A helical minibinder against a RelE/ParE family toxin

The starting design was a 73-residue minibinder that laid its first and third helices against a type II toxin-antitoxin system RelE/ParE family toxin from Eubacteriales. All structures and binding effects described here were predicted by computation, and none was measured.

Target sequence: MNVVVNDLAKQSLIDINYYNYQYSLRNAIETNRNILFRIHDLEDSPYIGRYIPEMSDKRFREIIYKSSRHSGYRIMYYISENTDTIYIFNILNSKQDFNRILKLHNYFNNYFNF

Starting design: MDEDEDSSEFIKESIKFMDFLLELYIEYKDKNGDISEEKLYKKFKKFVDKNDFVNVDFFEIQFKRFIKVLYKQ

The two are predicted to dock like this:
Amino acid sequence: MNVVVNDLAKQSLIDINYYNYQYSLRNAIETNRNILFRIHDLEDSPYIGRYIPEMSDKRFREIIYKSSRHSGYRIMYYISENTDTIYIFNILNSKQDFNRILKLHNYFNNYFNF
Amino acid sequence: MDEDEDSSEFIKESIKFMDFLLELYIEYKDKNGDISEEKLYKKFKKFVDKNDFVNVDFFEIQFKRFIKVLYKQ
């Protein structure tokens, strides 16, 4: 499948990298690099992600990248079968509240025309 | 669904860019910071030319942020 990283997910990568720079430049670079490798692997394995618990639509999945025993990232994607395309639409630190983001009015309607 | 850019190039370029930043970080530490920002910027320009980057402006912004943090740590 083709993999597309949308603007929100690109900005999330930038924000994660900049936040992590404050603690360790090496760790920040390695974390972003490893997230990108996990995204790239979805080209050949689009269905390895679990269903997103906060959502009821089975087209939406996530993979977890564990950066340490106590930290990780949710890489959230949408599978479009008719275009043979995966859309990476968000990347969150596991401690961030995705339910708060979903409550933001028209999140998916503005982005995916649902 | 429409796509604004070639995301295949974005992912590949981003991985190459992260590898490049890691190499620069290691060189900076090996030299105990005895390397100028100007020299690292020249290395960046050579890197994007060698790899025929499409998204040069995007990565230049990220490179400048990396340099700012590297020299202020």

The binder's first helix ran from a target strand, at V3 to V5, along a helical surface bearing L36, R33, I29 and L25. Its third helix covered target I14, Y21 and L25. Each variant was made from the incumbent, the best design so far. Residues below are the binder's unless assigned to the target.

With L21M/Y25R, predicted binding was much weaker. In the first helix, M21 still met target I29, and R25 still met target L25 and R26. S7 gained a backbone hydrogen bond with target V3, while E5 lost its salt bridge to target K10. Placing arginine beside arginine may have been costly.

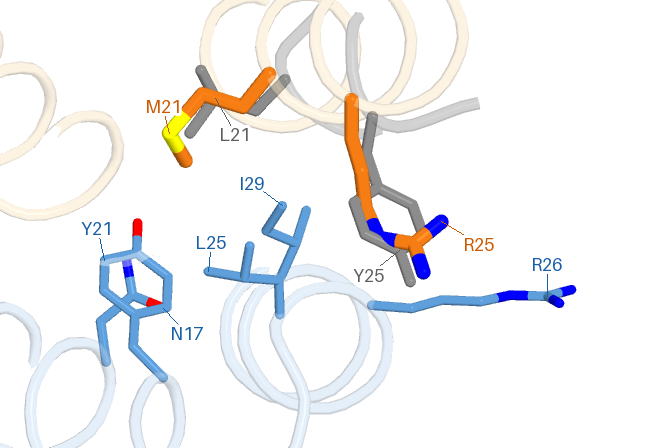
L21M/Y25R near target L25, R26 and I29, with old side chains gray, new ones orange and target residues blue. These views use one predicted model apiece and draw its polar contacts as dashes; the text follows the consensus of the predictions, so the two can differ.

F66Y/V69P came out far behind in the prediction. Both original residues had rested on target Y21 and L25, with F66 also reaching target I29, but the variant could not be placed reliably. Proline may have disrupted the third helix.

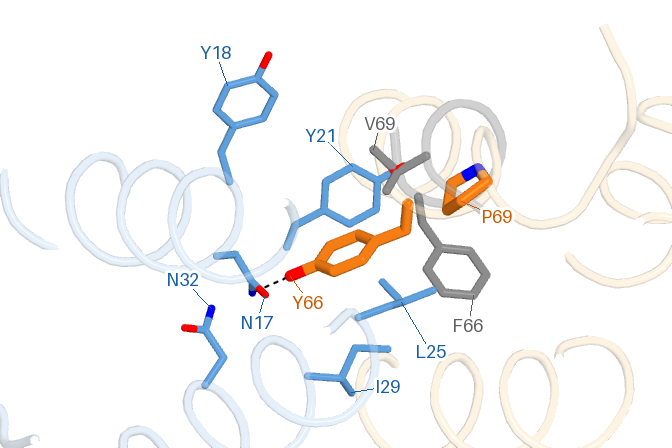
F66Y/V69P with target Y21, L25 and I29.

L22Y/F58I left computed binding about the same. Tyrosine, like leucine, only grazed target R26, I29 and E30, and isoleucine preserved the third helix's contact with target I14. The E5 salt bridge disappeared without evident penalty.

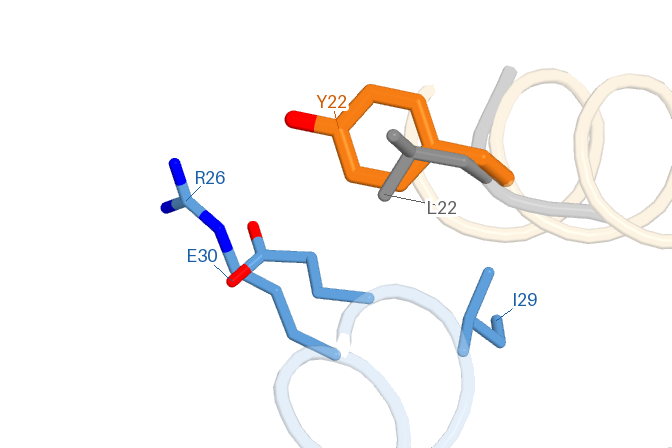
L22Y beside target R26, I29 and E30.

Predicted affinity was much lower for M1V/L22W. Position 1 remained free of lasting contact, while tryptophan pressed against target R26 and I29, and the E5 bridge was lost. The large ring may have fitted poorly, although the contacts alone did not explain the decline.

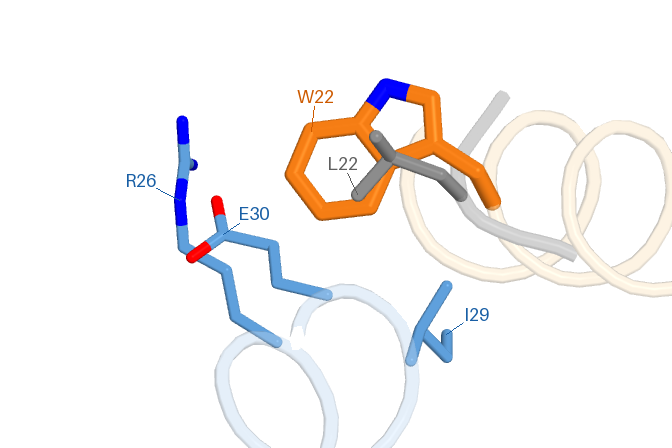
L22W beside target R26, I29 and E30.

M18Q/L70W was predicted to weaken binding. Glutamine, midway along the first helix, kept methionine's contacts with target N32 and R33 but lost target I29, plausibly because an amide suits that nonpolar neighbor poorly. Position 70 stayed on target L25, and the E5 bridge again vanished.

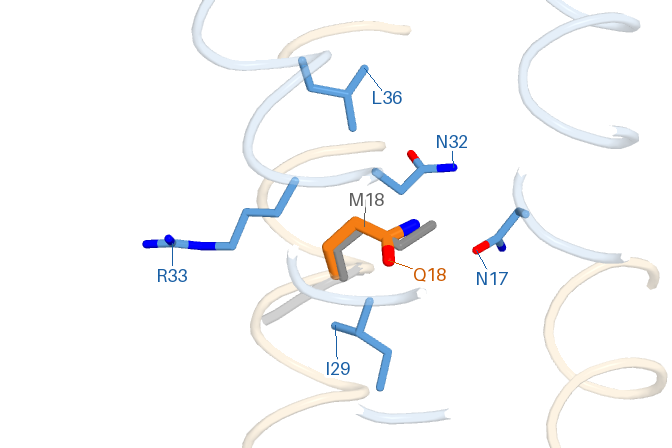
M18Q among target I29, N32 and R33.

M1S/V69F was predicted to strengthen binding and became the incumbent. Valine had reached target Y21 and L25; phenylalanine added target Y18 and Q22. S1 merely brushed target D7, and the E5 bridge was lost. An aromatic ring beside the target's tyrosines seemed the likelier source of the gain, though neither substitution was tested alone.

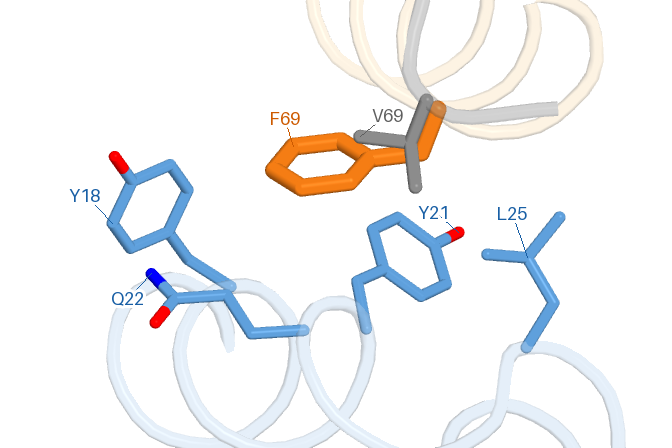
V69F among target Y18, Y21, Q22 and L25.

D4E/K12V came out level in the prediction and was not retained. The longer glutamate in the opening loop kept target V4 and added target Y87, while V12 skimmed target H40, where lysine had made no lasting contact. These peripheral additions apparently mattered little.

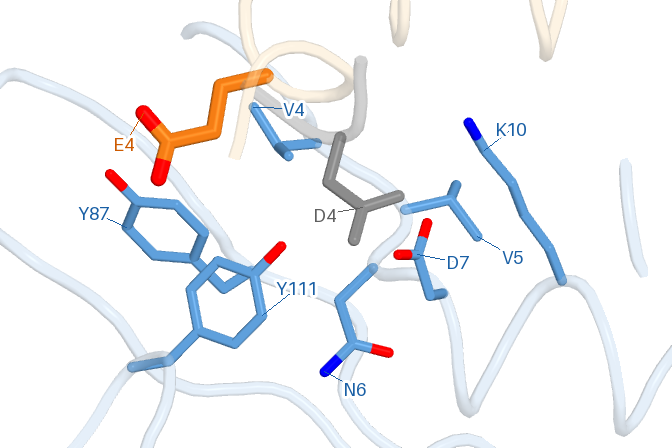
D4E near target V4 and Y87.

Computed binding went down with S8E/I11M. Position 8 lost its light touch on target V3. Methionine kept target V5, I39 and H40 but exchanged target V3 for L36, and D19 ceased packing against target R33. Branched isoleucine may have fitted better against the strand.

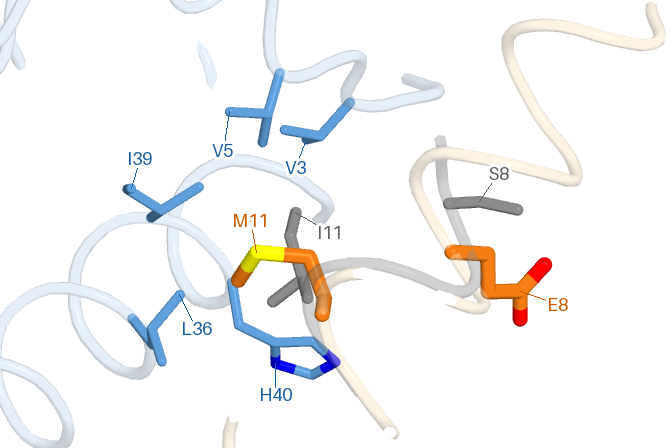
S8E/I11M near target V3, V5, L36, I39 and H40.

S7L/L22A made predicted binding much weaker. Leucine stayed against target V4 but could not reproduce serine's hydrogen bond to the target V5 backbone. Alanine gave up the contact that L22 made with target R26 in the incumbent, and D19 lost its packing on target R33. Any of these losses could have contributed.

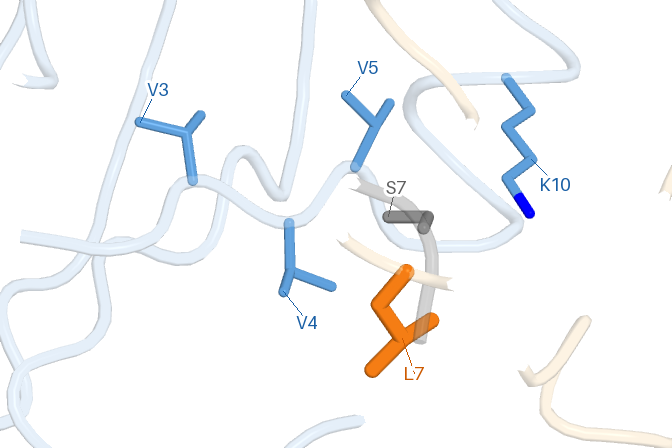
S7L beside target V3, V4 and V5.

S7W/I15V fell far behind in the prediction. Tryptophan spread over target V3, V4, V5 and I39, hydrogen bonding to the backbone of target V3 instead of V5. Valine retained target L36 and F37, but I11 lost target V5, suggesting that the bulky ring had disturbed neighboring packing.

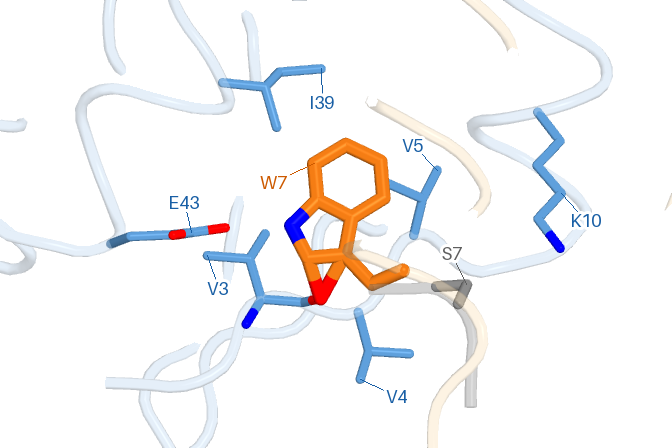
S7W beside target V3, V4, V5 and I39.

Predicted affinity was essentially unchanged by Y25F/R65L. Phenylalanine held the same target residues, L25 and R26, so the tyrosine hydroxyl appeared dispensable. Leucine settled against target Y18 and Y21, which arginine had only grazed, without net benefit.

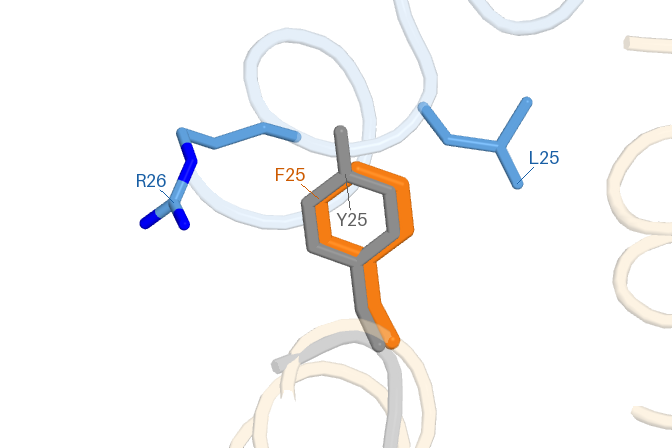
Y25F against target L25 and R26.

With S7L/F58L, computed binding held about steady. The hydrogen bond to target V5 was lost again, and L58 only brushed target K10 and I14, whereas F58 had rested on the latter. Because S7L was tolerated here, the earlier S7L/L22A decline probably reflected L22A or that particular pairing.

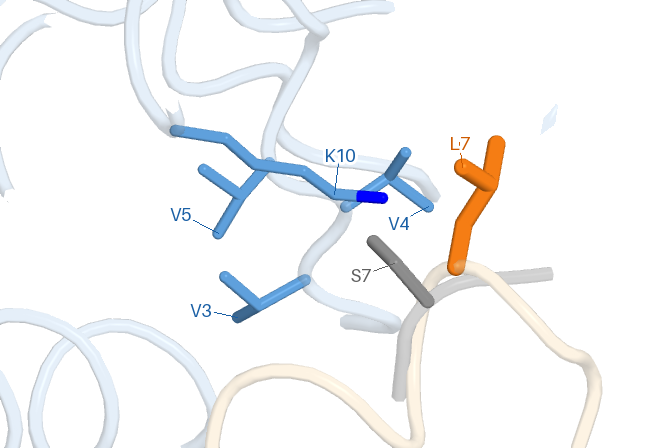
S7L near target V4, V5 and K10.

Predicted binding was stronger with F58Y/R65N, which joined M1S/V69F in the incumbent. Tyrosine kept target I14 and added target K10, while asparagine settled on target Y18, which arginine had scarcely reached. Elsewhere on the third helix, I61 met target I14, Q62 hydrogen bonded to target N17 and K68 to target Y18, although F69 lost target L25. The helix seemed better seated, an effect attributable only to the pair.

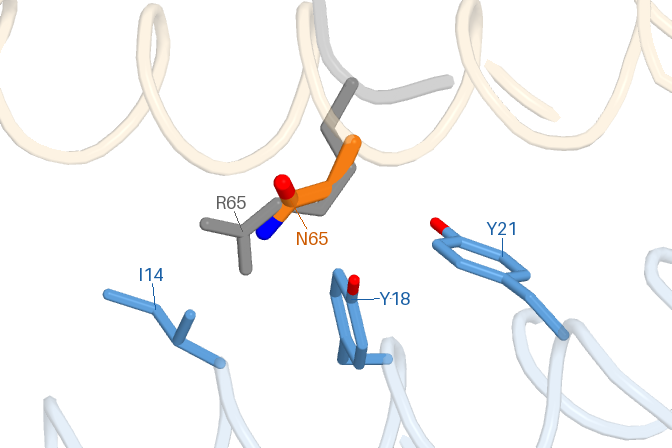
R65N near target I14, Y18 and Y21.

E3S/D34K made no appreciable difference to predicted affinity. Both loop positions lacked lasting target contact before and after, which probably explained the tolerance of their altered charges.

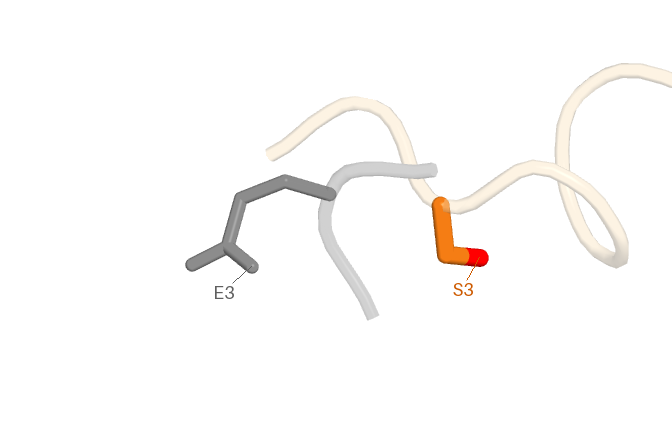
E3S, with no target residue near enough to be drawn.

S7D/D49K drew level with the incumbent in the prediction. Aspartate stayed on target V4 and traded the hydrogen bond to target V5 for a salt bridge with target K10, perhaps an even exchange. Position 49, in the second helix, remained outside the interface.

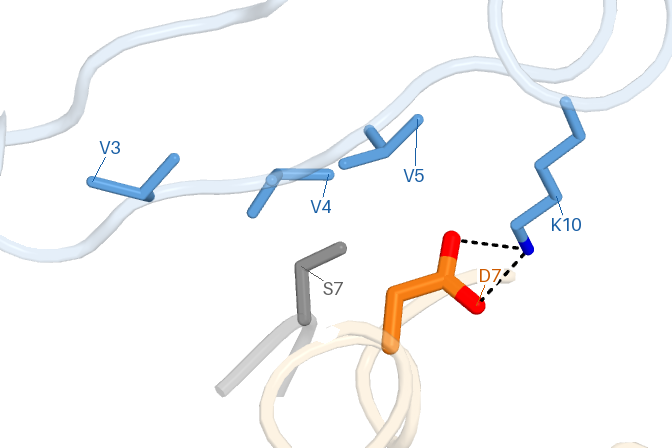
S7D near target V4, V5 and K10.

For I15D/Y25F, predicted affinity was lower. Aspartate kept target F37 and formed a salt bridge with target R33 but left target L36, while F25 lost target R26. I11 lost target V3, V5 and I39, and new hydrogen bonds from D4 to target Y87 and S7 to target V3 did not compensate. Since Y25F had been tolerated earlier, a charge on a hydrophobic patch was the likelier cause.

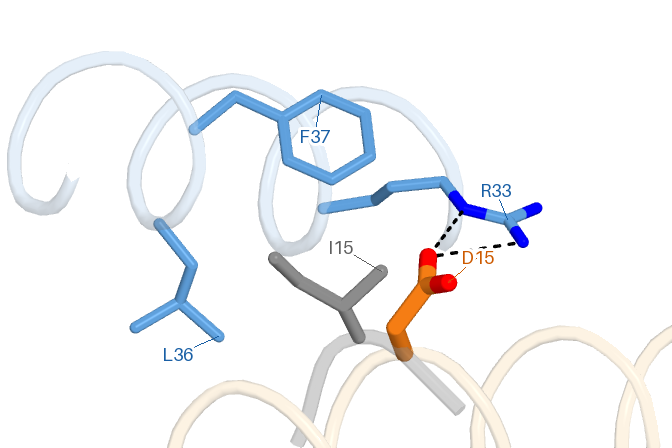
I15D beside target R33, L36 and F37.

D2N/I11V left predicted binding much as it was. Position 2 made no lasting contact in either form. The shorter valine only skimmed target V5, L36, I39 and H40, where isoleucine had packed against target V3, V5, I39 and H40. The contacts did not explain this tolerance, though valine preserves isoleucine's branching.

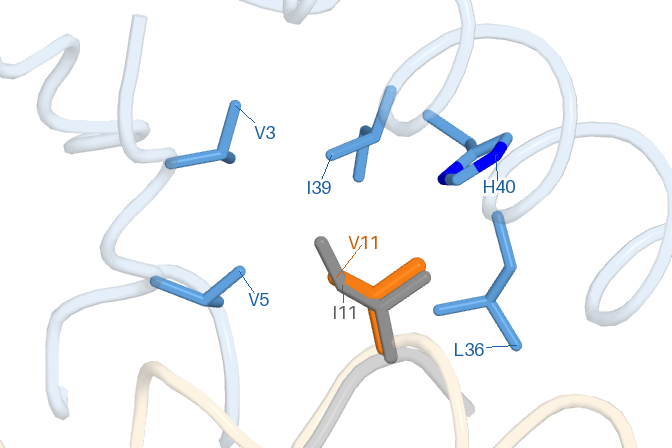
I11V among target V3, V5, L36, I39 and H40.

The best design overall carried M1S/F58Y/R65N/V69F. Its predicted binding was stronger than that of the starting design, and its interface was modelled with confidence.

Final design: SDEDEDSSEFIKESIKFMDFLLELYIEYKDKNGDISEEKLYKKFKKFVDKNDFVNVDYFEIQFKNFIKFLYKQ

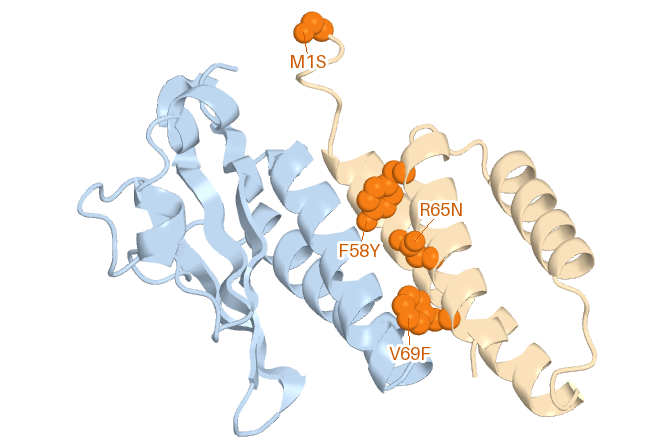
The final complex, with the target pale blue, the binder pale orange and side chains differing from the start as orange spheres.

The predictions favored a largely nonpolar first helix: F10 and a branched residue at 11 near target V5, I15 on target L36 and F37, and M18 and L21 on target I29, flanked by the salt bridge from D19 to target R33. Leucine or tyrosine served at 22, and an aromatic ring at 25. On the third helix they favored F66 and F69 around target Y21, L70 on target L25, and Y58 together with N65, accompanied by hydrogen bonds to target N17 and Y18.

The choices to avoid, all inferred from paired substitutions, were charge at 15 or 25, methionine at 11, glutamine at 18, tryptophan at 7 or 22, alanine at 22 and proline in the third helix. Charge changes away from the interface offered no predicted advantage.